Fitting a nanobody to a LysR-type helix-turn-helix domain

The surface this nanobody covers runs from the end of a helix, across a short loop, to a strand and a second helix nearby. It offers both exposed backbone and hydrophobic side chains, and belongs to an HTH lysR-type domain-containing protein from Gammaproteobacteria.

The target sequence: MNKLRHMSLFAHIVESGSITAAAQSLDLSKSVVSQHLKSLEQDLGVTLLKRTTRRQSLTFAGKAFYEQCKVLNQTAQHAWHEAQ

The starting nanobody: QVQLQESGGGLVAAGGSLRLSCAASGNTSIIGTMGWYRQAPGKERELVASINLAGITNYADSVKGRFTISRDNAKNTVYLAMASLKPEDTAVYYCAAIDIARINVDENDPDNWDYWGQGTQVTVSS

Here is the predicted structure of the unmutated complex.
């Protein structure tokens, strides 16, 4: 299991605005992306993305977790650029 | 609280160009997708273009190839470069944004957009 990969994926879902858009940009199926999100939620023991009626939204935990995942992705991108 | 302020509208001859800008202020950390709607007299508001935090864009069929949306996340500003303008593009153009917490929303439904500017008039003369 790769927690960093799942955290990076979560940030991408949020920034892409949908599971479908994130899946397309990563060349993955929508079901695979959804399974990764569910696995991340199970590992954390919290719900990050909830459905109410016909909408999906970040929970309070999801918003807080996104802020950390965003920093993770930015740090990784910066490190990659600095090494080149 | 988020405020959106449009600029760059005006009168232009058919075939001309304009560049709209929209600056966001206030609690900008909650801004996800940003975009432009337009409303011509007697018509419903329609989505023109959108761009999310990942840089993924969508365009209305009627503007594809003529309009370009871009975004400067550091300045919390979205731009709409409009070229080859037609009289049919005459409308009030509204900047709008979706709260970052909302996932998988239908961008073509104006009720799904959480923050709106006051609008800027674009008039294309024949």
């Amino acid at each position: 299991m790769n927690k960093l990969r799942h955290m990076s994926l979560f940030a991408h879902i949020v920034e892409s605005g949908s599971i479908t858009a994130a899946a397309q940009s990563l060349d993955l199926s929508k079901s695979v992306v959804s399974q990764h999100l569910k696995s991340l939620e199970q590992d954390l023991g919290v719900t990050l993305l909830k459905r109410t009626t016909r909408r999906q939204s970040l929970t309070f935990a999801g918003k807080a977790f996104y802020e950390q995942c965003k920093v993770l992705n930015q740090t990784a991108q910066h490190a990659w650029h600095e090494a080149q | 609280q988020v405020q959106l302020q449009e600029s760059g509208g005006g009168l232009v001859a058919a075939g001309g160009s304009l560049r709209l800008s929209c600056a966001a202020s206030g609690n900008t950390s909650i801004i996800g997708t940003m975009g432009w709607y337009r409303q011509a007299p007697g018509k419903e508001r329609e989505l023109v273009a959108s761009i999310n935090l990942a840089g993924i864009t969508n365009y209305a069929d009627s503007v594809k190839g003529r309009f370009t949306i871009s975004r400067d996340n550091a300045k919390n500003t979205v731009y709409l470069a409009m070229a080859s303008l037609k009289p049919e593009d005459t409308a009030v153009y509204y900047c709008a944004a979706i709260d970052i917490a909302r996932i998988n929303v239908d961008e073509n439904d104006p009720d799904n957009w959480d923050y709106w500017g006051q609008g800027t008039q674009v008039t294309v003369s024949s």

Numbering is sequential along each chain, with no antibody scheme. Every structure and outcome here is computed, with a prediction model's assessment of the interface standing in for an experiment.

At the start, the binder's CDR2 loop meets target E15 and S16 through N52, L53, A54 and I56. In CDR3, I100 rests on target V14 and Y66, while A101, I103 and N104 form backbone hydrogen bonds with target L58, Q56 and G17, respectively. Each mutant is made from and compared with the reference, the best design so far, and its replacements carry forward only if it becomes the new reference.

The first mutant combines N104S and V105L, and is predicted to bind far more weakly. In the reference, N104 bonds to target G17 and lies against S18, while V105 has no steady contact. The mutant cannot be placed reliably on the target, so contacts cannot explain the loss.

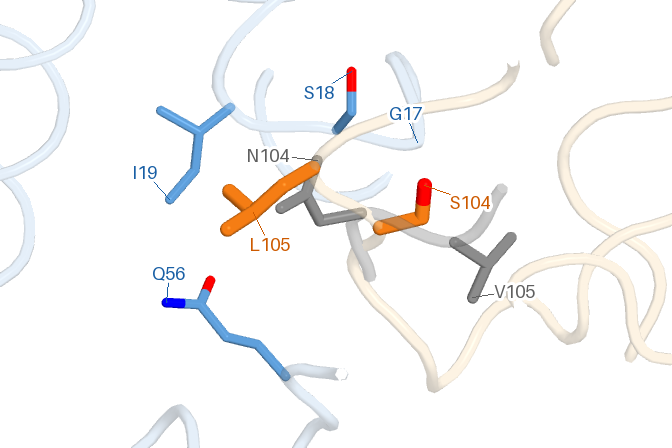
N104S and V105L near target G17, S18 and Q56, with old side chains gray, new ones orange and target residues blue. Throughout, dashed lines are the polar contacts of just the one model drawn; only those that persist from model to model count as bonds in the text.

With I56F and R102D, predicted binding is much weaker. Aspartate turns a like-charge pairing with target R55 into a salt bridge and adds a hydrogen bond to S57. But phenylalanine gives up isoleucine's packing against target S16 and only grazes A21 and Q24. A poorer fit in CDR2 may outweigh the attractive new chemistry, though the replacements are not separated.

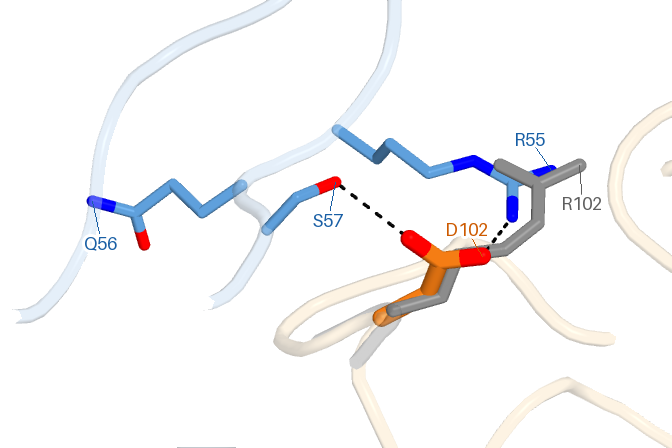
R102D beside target R55, Q56 and S57.

Pairing N52R with I103V leaves predicted binding about the same. Arginine keeps the hydrogen bond to the backbone of target S16 but no longer packs there. Valine holds on to target L49 and Q56 while losing G17 and L58. The lost contacts do not show in the overall result.

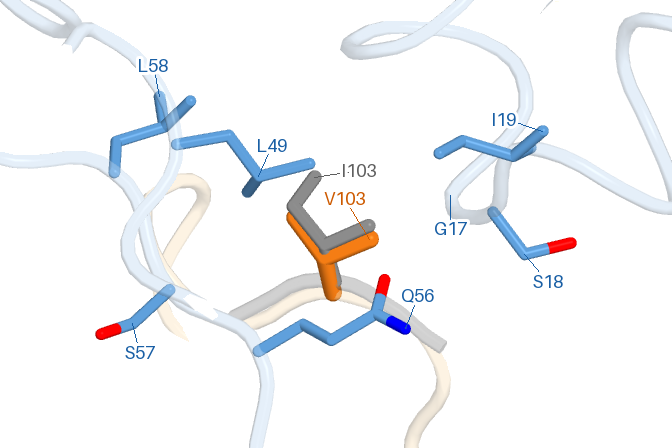
I103V among target G17, L49, Q56 and L58.

The mutant carrying I100L and A101K is predicted to bind about as tightly as the reference. Leucine covers target V14 and Y66 as isoleucine does, and lysine preserves the backbone bond to L58. The essential interactions appear to survive.

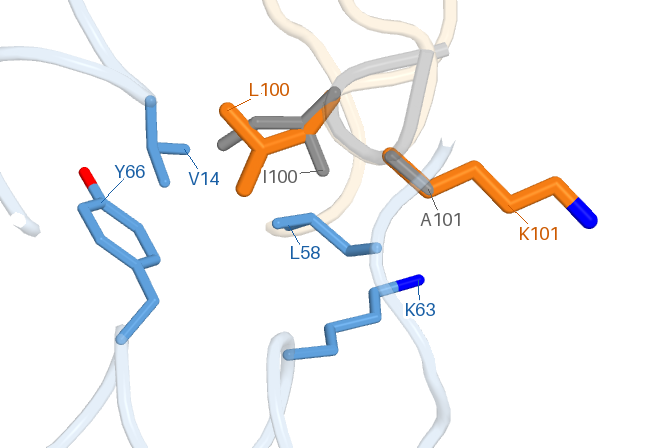
I100L and A101K with target V14, L58, K63 and Y66.

On its own, I103V is predicted to bind more weakly. Valine, one carbon smaller, retains target L49, Q56 and L58 but loses G17, and may fill the site less well. This hints that N52R offsets a cost in the earlier pair.

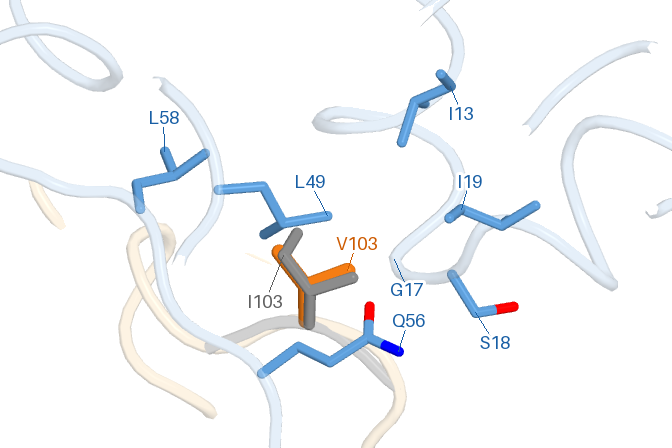
I103V near target I13, G17, L49, Q56 and L58.

Combining I103F with N104M gives a mutant predicted to bind far more weakly. The original pair ties CDR3 to the backbone of target Q56 and G17, but the mutant has no trustworthy placement to compare with it. A rigid aromatic ring may fit poorly at 103, although either replacement could be responsible.

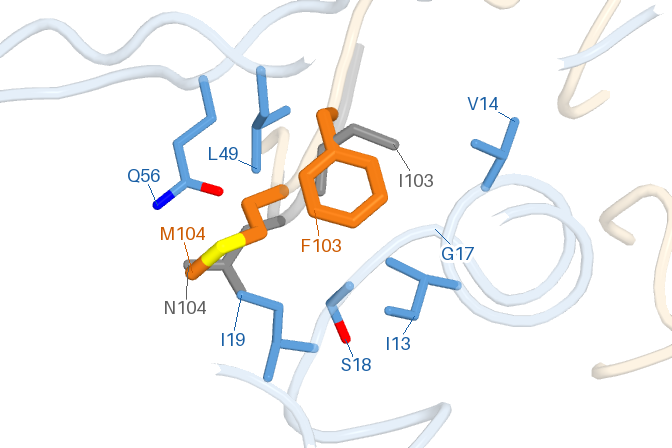
I103F and N104M with target V14, G17, S18, L49 and Q56.

I30S, in CDR1, is predicted to bind more tightly and becomes the reference. Isoleucine has no steady partner here, whereas serine hydrogen-bonds to target K63. Exchanging an idle hydrophobic group for a useful polar one plausibly explains the gain, even though binder A101 stops packing against K63.

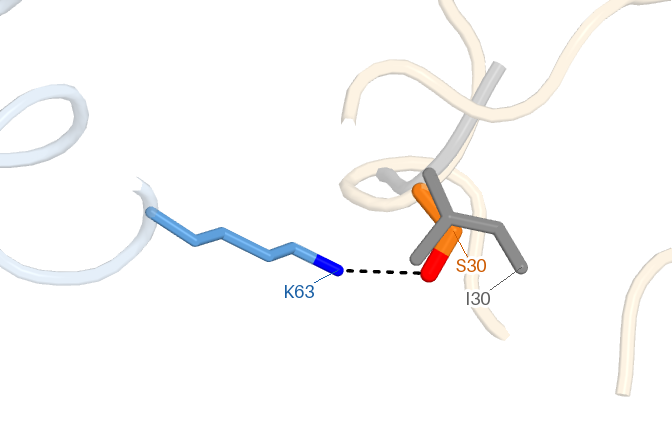
I30S beside target K63.

With N52T and R102K added, the nanobody is predicted to bind more tightly still, and both join I30S in the reference. Threonine stays against target S16 but moves the hydrogen bond from the backbone of S16 to that of E15. Lysine only brushes target G17 and Q56, and no longer holds a positive charge close to R55 as arginine does. Less repulsion, a better placed hydrogen bond or both could account for the gain, which comes despite binder I103 losing touch with G17.

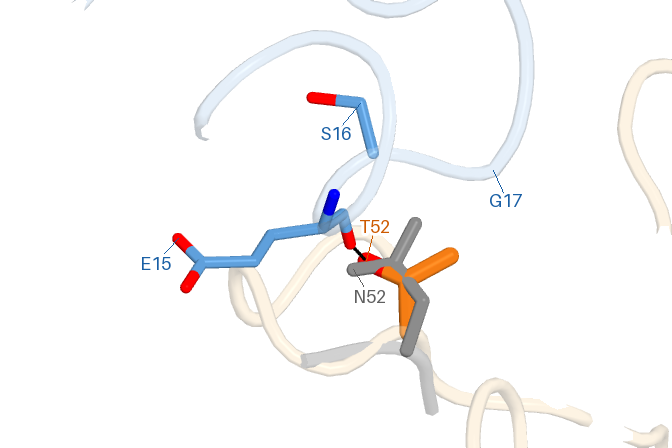
N52T next to target E15, S16 and G17.

The A101D mutant is predicted to bind more weakly. Aspartate keeps the backbone bond to target L58 but loses alanine's packing against it, and binder I100 parts from target K63. New CDR3 contacts with target R55 and G17 do not make up the difference. One possible cost is that a short, negatively charged side chain must shed water beside a hydrophobic residue.

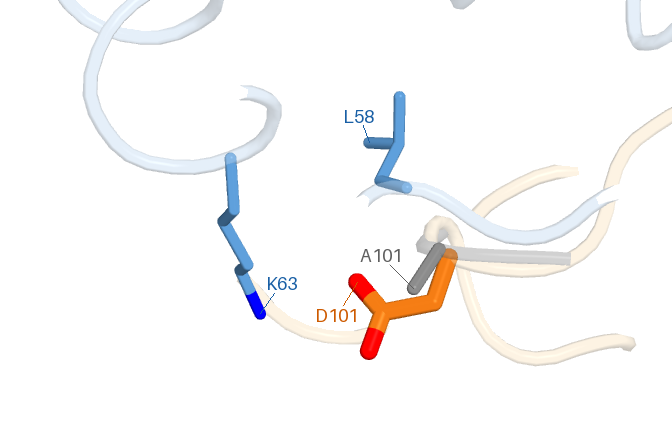
A101D near target L58 and K63.

N104R also weakens predicted binding. In the current reference, asparagine lies against target S18 and hydrogen-bonds to Q56. Arginine keeps the backbone bond to G17 but trades those other contacts for packing against Q56, and binder I100 again loses target K63. A long, positively charged side chain may be awkward this close to the target's loop.

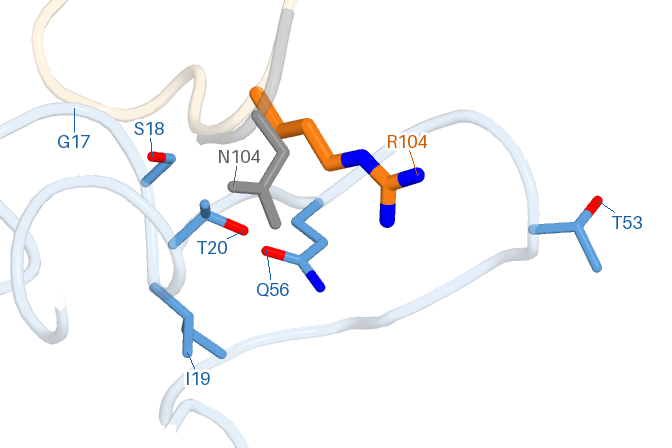
N104R with target G17, S18 and Q56.

For I100G, the prediction is much weaker binding. Isoleucine spans target V14, K63 and Y66, while glycine, with no side chain, makes only glancing contact with V14 and L58. Binder I103 also gains target G17 but loses L49. The replacement probably uncovers a hydrophobic patch and lets the loop shift.

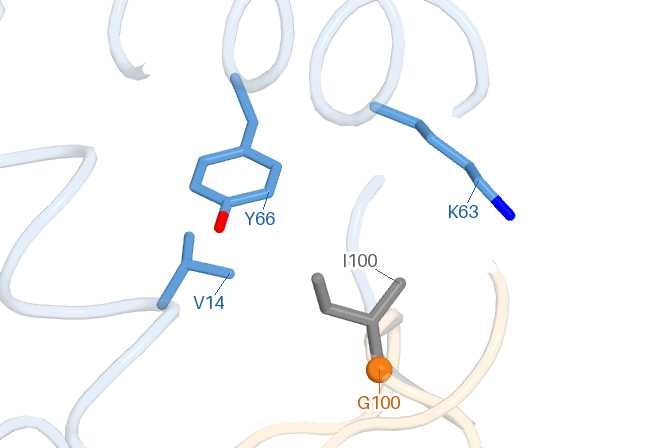
I100G facing target V14, K63 and Y66.

Together, T52R and A54S make no clear difference to predicted binding. Arginine bonds to the backbone of target S16 instead of E15 and gives up threonine's packing, while serine keeps both of alanine's interactions with E15. This part of CDR2 seems to accept a flexible side chain at 52 alongside a small one at 54.

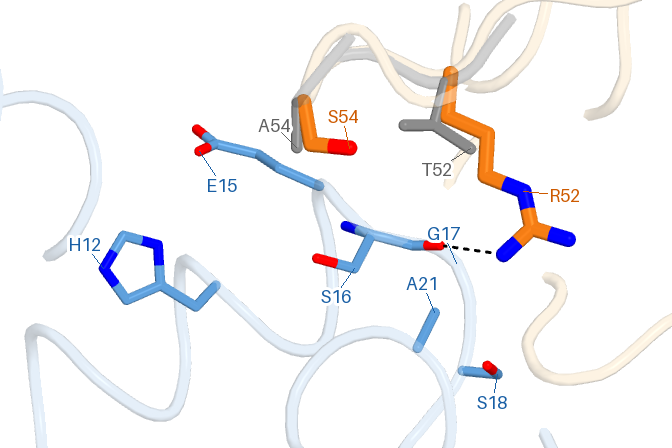
T52R and A54S near target H12, E15, S16 and G17.

A101R is predicted to bind about as tightly as the reference. Arginine retains the backbone bond and packing with target L58 and also reaches K63. As with lysine earlier, a long side chain fits without evident benefit, suggesting that this position works mainly through its backbone.

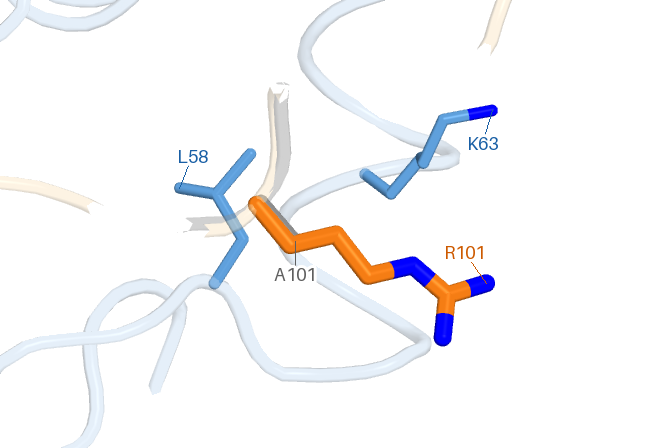
A101R beside target L58 and K63.

The mutant with L53P and I100N is predicted to bind far more weakly. Proline has no backbone NH to donate, and the hydrogen bond from position 53 to target E15 disappears. Asparagine still touches target Y66 but loses V14 and K63, putting a polar group where isoleucine covers a largely nonpolar surface. Both loops lose contacts, and either loss could contribute.

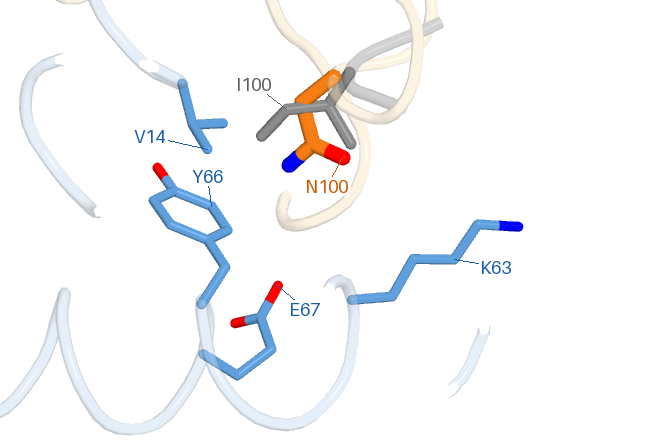
I100N among target V14, K63, Y66 and E67.

When T52N accompanies L53N, predicted binding is weaker. Position 52 returns its hydrogen bond from the backbone of target E15 to that of S16, while N53 keeps the same contacts with E15 as leucine. The result fits a preference for threonine at 52, but losing leucine's hydrophobic surface could matter too.

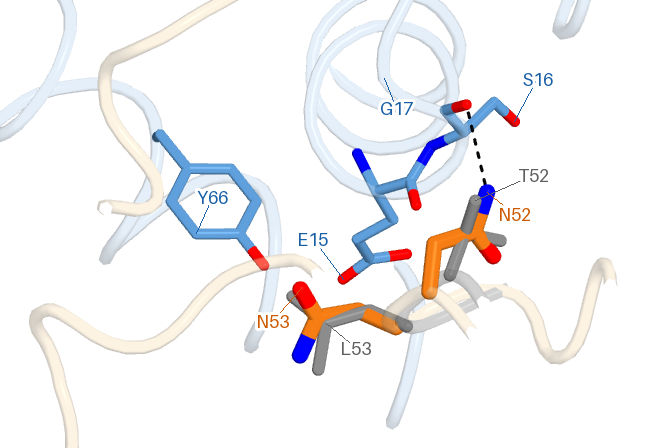
T52N and L53N with target E15, S16, G17 and Y66.

A101S with D109N leaves predicted binding essentially unchanged. Serine keeps the backbone bond to target L58 without packing against it, and position 109 has no steady partner before or after. Since that packing seems dispensable, the earlier A101D result may owe more to charge than to the missing contact.

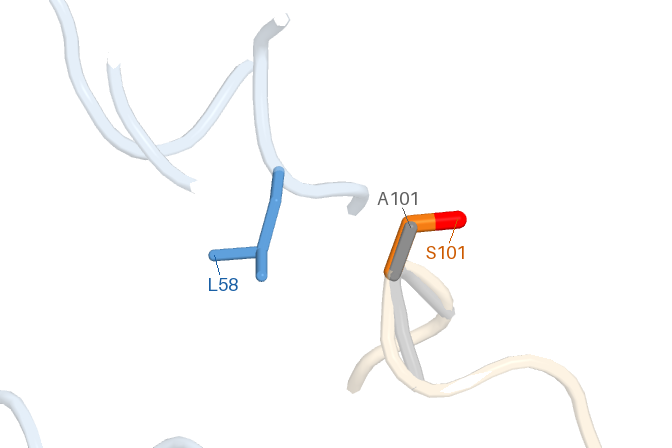
A101S next to target L58.

Carrying T52Y and A54N, the nanobody is predicted to bind much more weakly. Tyrosine lies against target S16 and G17 but lacks threonine's hydrogen bond to E15. Asparagine adds a bond to S16, yet binder I56 loses that residue and binder I100 loses target K63. The new side chains may unsettle how the loops sit, at a cost that one added hydrogen bond cannot repay.

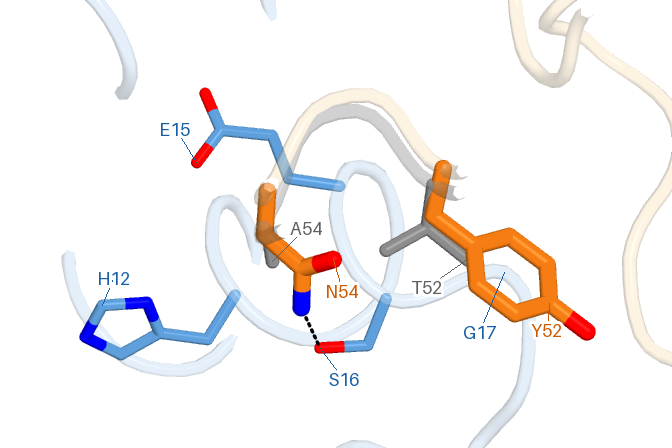
T52Y and A54N near target H12, E15, S16 and G17.

The I103M and N104G mutant is predicted to bind more tightly and becomes the reference. Methionine keeps target L49 and Q56, gives up L58, and reaches I13, V14, G17 and S18. Glycine sheds asparagine's contacts with S18 and Q56, but both positions keep their backbone bonds. A flexible hydrophobic side chain may fill this site better, with glycine giving it room, though neither replacement is tested alone.

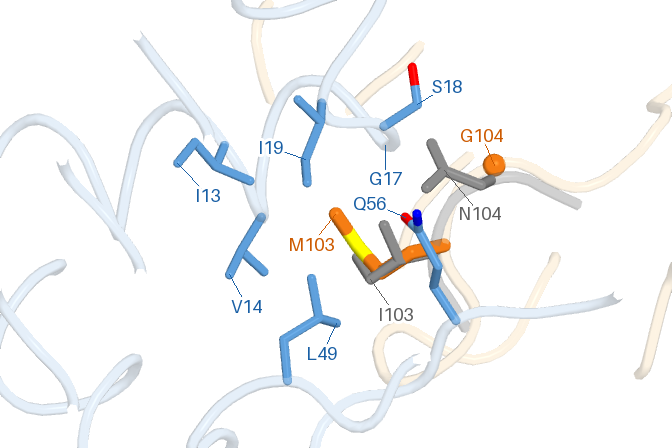
I103M and N104G among target I13, V14, G17, S18, L49 and Q56.

With T52I and A54F, predicted binding is far weaker. In the reference, both positions hydrogen-bond to the backbone of target E15. Isoleucine lacks threonine's hydroxyl, and phenylalanine is much larger than alanine, so lost bonding or crowding is plausible. The mutant's placement is too uncertain for contacts to confirm either.

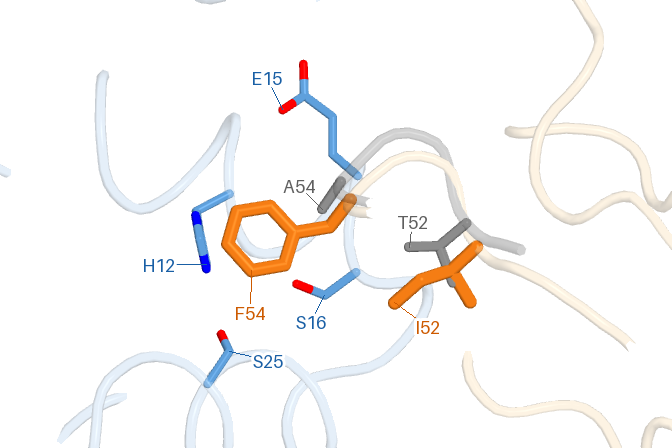
T52I and A54F with target H12, E15, S16 and S25.

The best design overall carries I30S, N52T, R102K, I103M and N104G. It is predicted to bind far more tightly than the starting nanobody, with a confidently modelled interface.

Its sequence: QVQLQESGGGLVAAGGSLRLSCAASGNTSSIGTMGWYRQAPGKERELVASITLAGITNYADSVKGRFTISRDNAKNTVYLAMASLKPEDTAVYYCAAIDIAKMGVDENDPDNWDYWGQGTQVTVSS

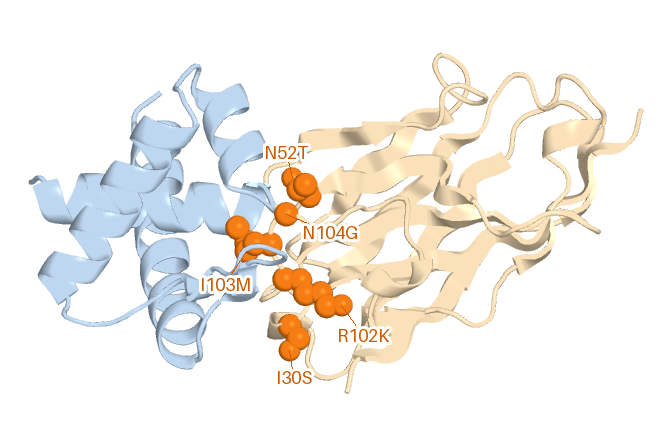
The whole final complex, with the target pale blue, the binder pale orange and the side chains that differ from the start as orange spheres.

The predictions favor a binder that pairs with this target's exposed backbone: binder positions 53 and 54 with target E15, 101 with L58, 103 with Q56 and 104 with G17. Hydrophobic side chains complete the fit, with isoleucine or leucine at 100 covering target V14 and Y66, and methionine at 103, alongside glycine at 104, reaching from the helix end to the strand. In CDR2, the favored combination is a hydrogen-bonding threonine at 52, leucine at 53, a small residue at 54 and isoleucine at 56. Serine at 30 supplies a partner for target K63, and lysine at 102 avoids a close encounter with R55.

Position 101 accepts small or positively charged side chains, but the predictions disfavor aspartate there, as they do glycine at 100, valine at 103 and arginine at 104. On the less direct evidence of paired replacements, they also argue against proline at 53, asparagine at 100, and aromatic rings at 52, 54, 56 or 103. A new salt bridge or hydrogen bond seems to help little when it comes with the loss of existing packing.